The binder covered a helical face of the flagellar protein FliS from Sporosarcina. Aromatic side chains formed the middle of this surface, with smaller aliphatic and polar groups beside them and charged residues around the rim.

The target sequence was: MNVNRAMKIYKETHASTIPTMEYIILLLKETIKNIRFCQQAASWDEVQATLSKTQDLLFELMASADRSTEEGERLFTFYVYLNQLIVDVQIQKSTDRLTAVEVFAEQLIEAWEEAQQRTRQRNFTSNMV

The starting design, a 63-residue minibinder, was: DIIEFMFEILFEVAKKKGKGSKEFLSAFEALKDFASENKEKNPSEARRIEEAAESFERELKKL

Backbone model:
């Protein structure tokens, strides 16, 4: 393998790096944990405090989306939608919509974990070429 | 296109959990309310939203 090819592979793995995907997955998993807590919480004060923290996680996810791409723009808009569901819960003082947030967040985690696995497999097979 | 993307996600939930599942029904209700709000706020998008919903329902019947 020549030096130029090695540098190209290195740059490509850094551009779609596993640590970045791990961070996004961590944020989504924390989001789900918070949503599940709110569904079992004893007081509205606990729900409100936890939803505020969850919105901070969603703002970080929004910041992580690469809006110069069609996929990144869809992800950004989707995170905005999840935040809107949380705002509706806060306004209505009803946790009914949190099941939908959980469901949508679970689908996002599954997609990111699949992408992470494919990236690891590509890195493995690239080393054998 | 967010609405179309949301219907795509909901279709995966139907495949994995079933059309009668609590998960599917809860997410479907939320998406229907969101679509209705978007038609009210953006009447120019109403036809596109309706077409996405119709396409989704056609595909859902195949399950």

At the outset, binder I2, M6 and I9, in and just before helix 1, lay against the target's aromatic patch of F78, Y81 and F104. From binder helix 2, A27 met target F104 and F34 met target Y81. At the rim, binder K16 and D33 formed salt bridges with target E110 and R97, respectively.

All structures and changes in binding described here were computed, and none was measured. Each mutant was made from the current lead, initially the starting design, and compared with it.

## Mutant 1: A27M and A30E

If tested, the mutant carrying A27M and A30E should come out behind the current lead. Both alanines lay on binder helix 2, A27 against target F104 and A30 against target R97, and after their replacement the binder could not be placed reliably. Glutamate might seem a natural partner for arginine, but longer side chains may have lacked room here. Neither change could be blamed alone.

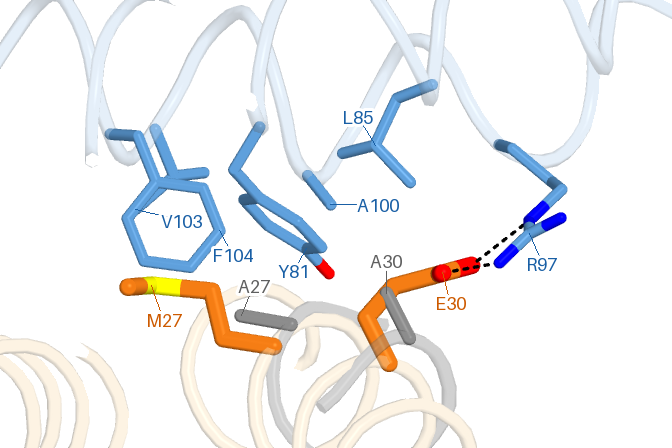
A27M and A30E near target Y81, R97 and F104, with old side chains in gray, new ones in orange and target residues in blue. Throughout, dashed lines are the polar contacts of just the one model drawn; the text follows the consensus of the predictions, so the two can differ.

## Mutant 2: V13L and A30V

The V13L and A30V variant was set against the current lead, and its predicted binding was inferior. Binder V13, on helix 1, had touched target V103 and Q107, while A30 had touched R97. The mutant had no dependable binding arrangement. Both changes added nonpolar bulk at existing contacts, so crowding was a plausible cause, although its source remained unresolved.

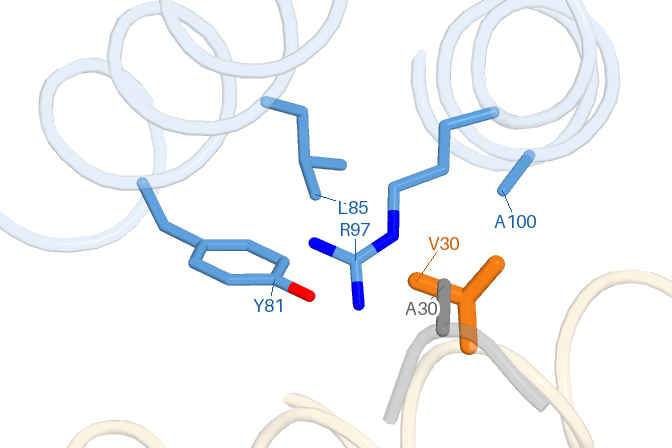
A30V beside target Y81, L85, R97 and A100.

## Mutant 3: S26G

The predicted effect of S26G on binding was negative. The serine on binder helix 2 had rested against target T99, and with glycine the binder's position became uncertain. Glycine has no side chain to offer and makes a helix more flexible, and either property could have contributed.

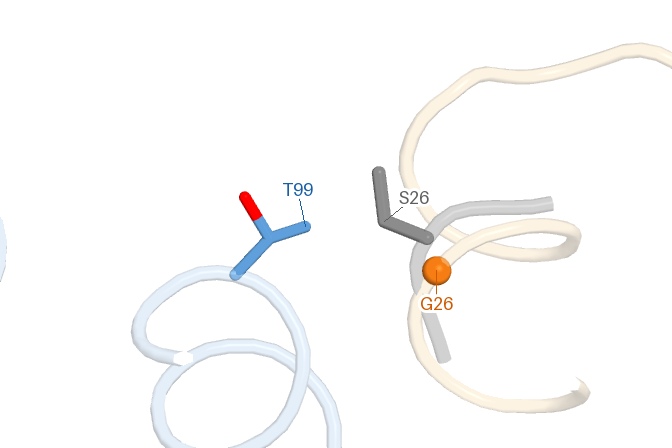
S26G beside target T99.

## Mutant 4: A27W

In a binding test, A27W would be expected to fall behind the current lead. Alanine had brought only a methyl group up to target F104, and tryptophan left no trustworthy model of the complex. An aromatic neighbour can suit another ring when there is room, but the rigid indole was probably too large for this gap.

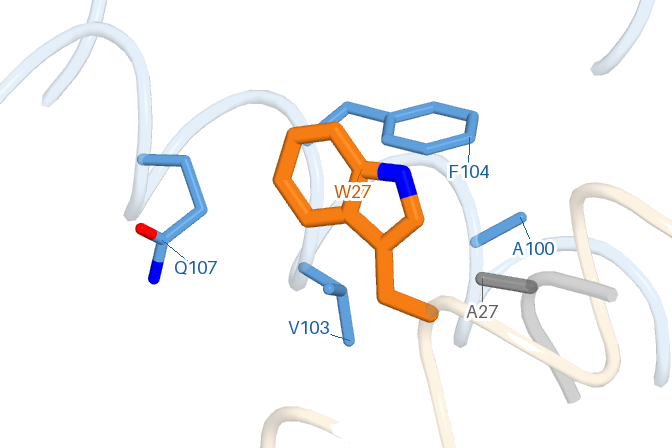
A27W among target A100, V103, F104 and Q107.

## Mutant 5: F5M and E12R

Set against the current lead, the F5M and E12R variant showed superior computed binding. On binder helix 1, F5 had only grazed target R74, whereas methionine settled against target F78. Binder E12 had hardly reached target Q107, whereas arginine formed a hydrogen bond with it.

A flexible methionine can adapt to an aromatic surface, and arginine can donate hydrogen bonds to a glutamine's carbonyl oxygen. Either or both might have accounted for the gain, and both were carried forward in the new lead.

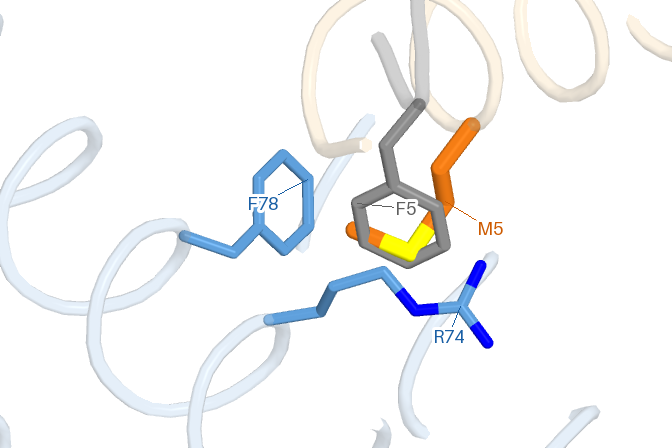
F5M beside target R74 and F78.

## Mutant 6: E29F

The modelled effect of E29F on binding was unfavorable. The glutamate on binder helix 2 had lain at the fringe of target R97, and phenylalanine found no lasting partner on the target. The change may have removed a weak electrostatic attraction while leaving a hydrophobic ring exposed.

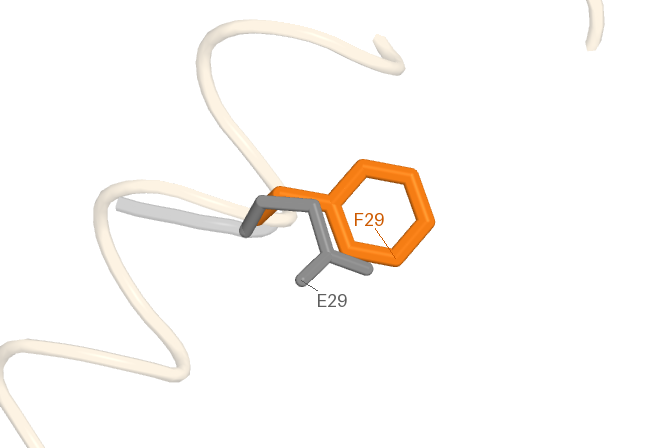
E29F, with no target residue close enough to be drawn.

## Mutant 7: F34Y

If tested, F34Y should come out far ahead of the current lead. The ring on binder helix 2 lay against target Y81 both before and after the change. Elsewhere, binder I2 gained contact with Y81 and A30 with target F104, while V13 lost touch with target V103.

Tyrosine retained the aromatic surface and added a hydroxyl, which may have suited the edge of the patch and shifted the binder's seating. No hydrogen bond from that hydroxyl was identified, so the size of the gain was not fully explained. This mutant became the lead.

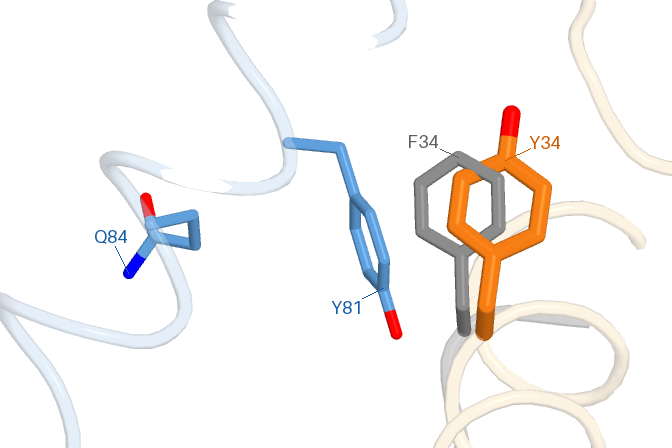
F34Y beside target Y81 and Q84.

## Mutant 8: L31A

The L31A variant was compared with the current lead, and its predicted binding was stronger. Leucine and alanine at this helix 2 position both made only glancing contact with target Y81. However, binder A27 now reached target V103, and A30 lost its contact with F104. The benefit was probably indirect, with the smaller side chain letting the helix settle differently. L31A was kept in the lead.

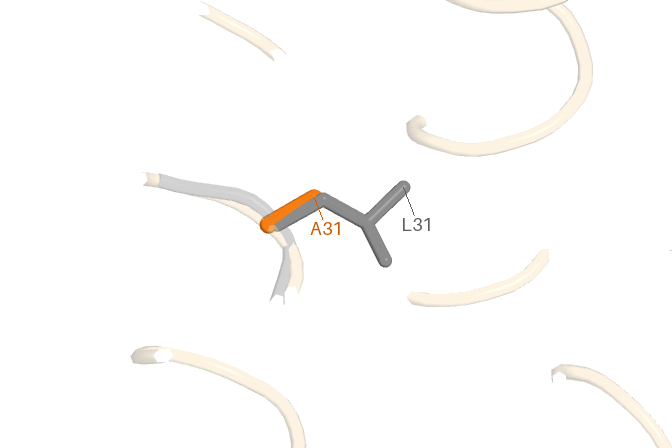
L31A, with no target residue near enough to be shown.

## Mutant 9: D33E

The computed effect of D33E on binding was neutral. Both acids on binder helix 2 formed a salt bridge with target R97, although binder A30 lost contact with that arginine in the mutant. The flexible arginine apparently accommodated either chain length. The lead retained D33.

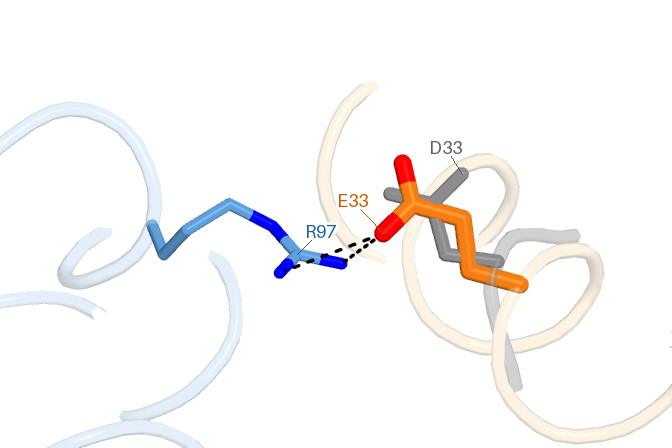
D33E beside target R97.

## Mutant 10: A30D

If tested, A30D should trail the current lead by a wide margin. In the lead, binder A30 touched target R97 and its backbone formed a hydrogen bond with target Y81. With aspartate, no credible placement of the binder emerged.

So close an approach probably left little room or water for a carboxylate, even with an arginine nearby. The earlier mutants containing A30E and A30V were consistent with a need for a small residue, although each had carried a second change.

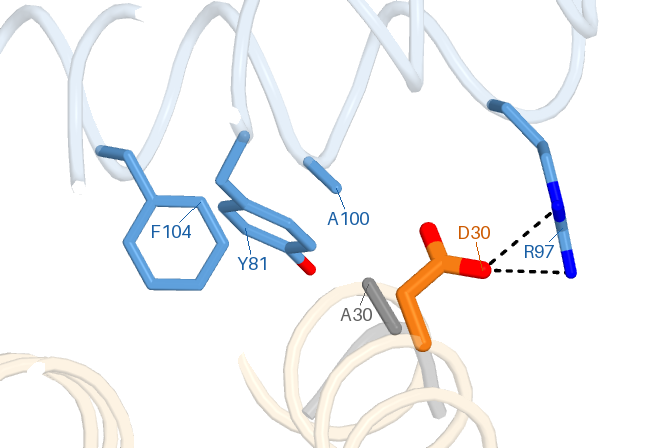
A30D among target Y81, R97, A100 and F104.

## Mutant 11: D1M and D33E

The D1M and D33E variant was set against the current lead, and their predicted binding was practically indistinguishable. Neither aspartate nor methionine at the binder's N-terminus engaged the target consistently, and E33 again preserved the salt bridge to target R97. With no new interaction to show, neither change was kept.

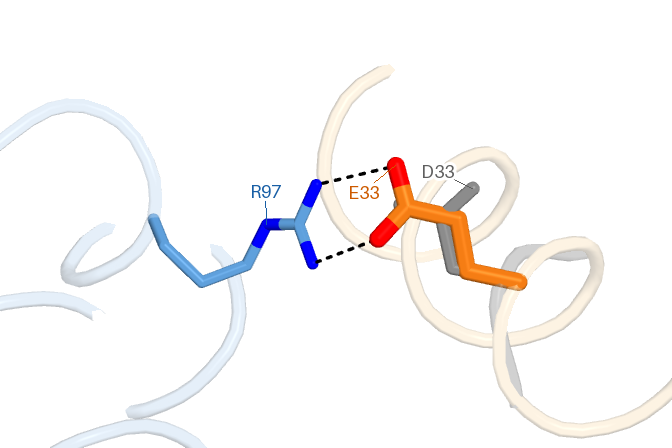
D33E and its target partner R97.

## Mutant 12: K17Y and D33E

The combined effect of K17Y and D33E on modelled binding was neutral. Binder K17, on helix 1, had lacked a stable partner, and tyrosine formed a hydrogen bond with target E106. E33 maintained the bridge to target R97, but binder A27 lost contact with target V103. An exposed hydrogen bond competes with water, so the new one may have been worth little, or been offset by the lost contact. The lead was unchanged.

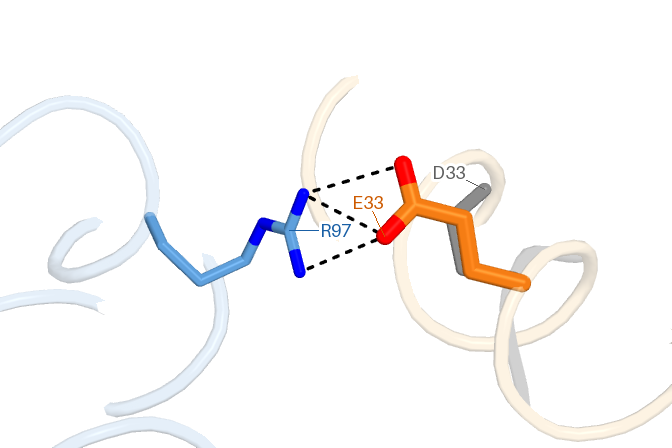
D33E next to target R97.

## Mutant 13: A52V

In a binding test, A52V would be expected to finish level with the current lead. The position lay on binder helix 3, where neither alanine nor valine made persistent contact with the target. The extra bulk was apparently tolerated, but it was not carried forward.

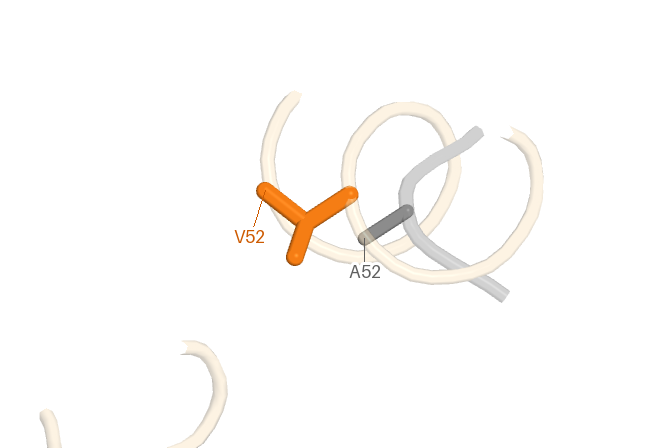
A52V, with no target residue within drawing range.

## Mutant 14: I2T and A27E

Against the current lead, the I2T and A27E variant had far weaker predicted binding. Binder I2 had covered target T77, F78 and Y81, and A27 had touched target V103 and F104. The mutant could not be positioned with any certainty. Threonine reduced the nonpolar surface at one site and glutamate brought a charge to the other, so either could have disrupted the hydrophobic interface.

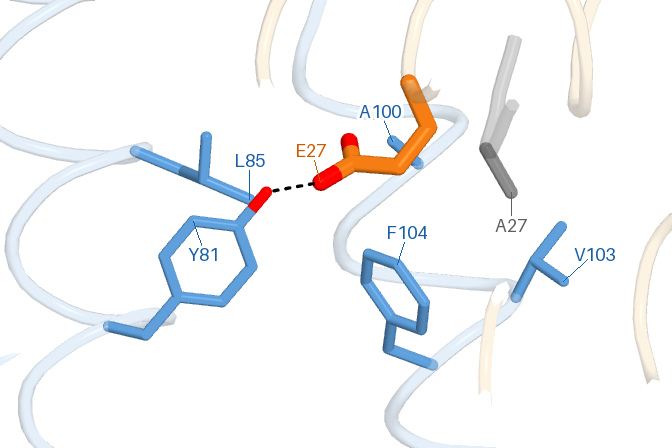
A27E near target Y81, A100, V103 and F104.

## Mutant 15: A27I

The predicted effect of A27I on binding was negligible. Isoleucine kept the contacts with target V103 and F104 and added target A100, which binder S26 also reached. In exchange, binder M6 lost F104, and A30 lost both its contact with R97 and its backbone hydrogen bond to Y81.

The gains and losses appeared to cancel. Position 27 could thus hold a compact hydrophobic residue larger than alanine, at least in this lead, which differed from the design that had received methionine and tryptophan. A27 was retained.

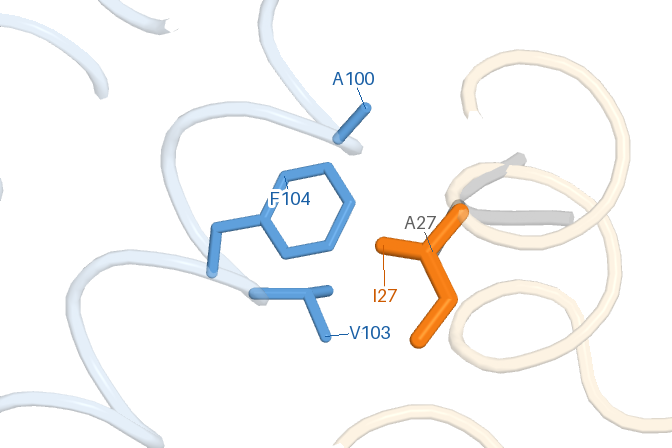
A27I among target A100, V103 and F104.

## Mutant 16: I2L

If tested, I2L should come out behind the current lead. At this position just before binder helix 1, leucine touched target T77, F78 and Y81, as isoleucine had. The contacts therefore did not explain the loss, though isoleucine's branching nearer the backbone may have given a closer fit.

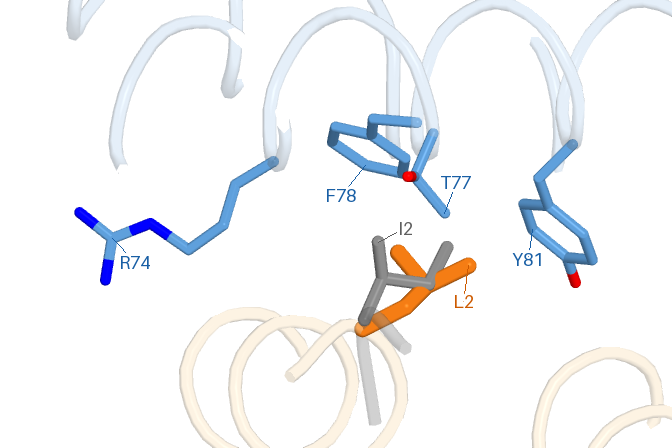
I2L beside target R74, T77, F78 and Y81.

## The final design

The best design overall was mutant 8, which combined F5M, E12R, L31A and F34Y. Its predicted binding was far better than that of the starting design, and its interface was modelled with confidence.

Its sequence was: DIIEMMFEILFRVAKKKGKGSKEFLSAFEAAKDYASENKEKNPSEARRIEEAAESFERELKKL

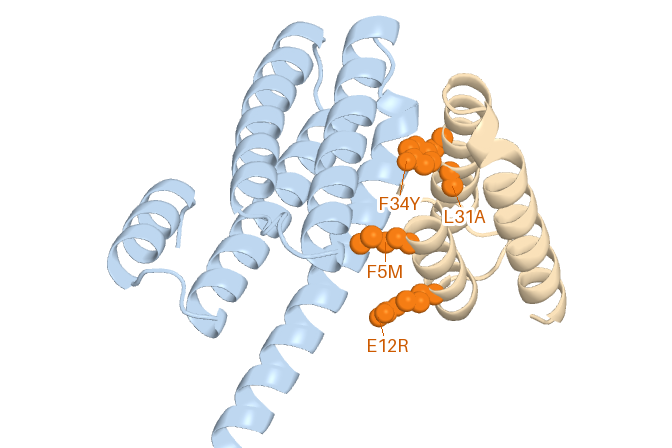
The final complex, with the target in pale blue, the binder in pale orange and side chains that differ from the start as orange spheres.

The predictions favored a binder that covered target F78, Y81 and F104 with well-fitted nonpolar side chains: isoleucine rather than leucine at binder position 2, supported by M5, M6 and I9. They strongly preferred tyrosine to phenylalanine at 34, against Y81. Along helix 2 they favored small residues, with serine over glycine at 26, alanine at 30 and 31, and alanine or equally isoleucine at 27.

At the rim, the favored design paired binder R12 with target Q107, K16 with E110, and an acid of either length at 33 with R97, though the benefit of R12 was never separated from that of M5. The predictions argued against a large ring at 27, an exposed phenylalanine at 29 and aspartate at 30, and, less conclusively, against polar replacements at 2 and 27.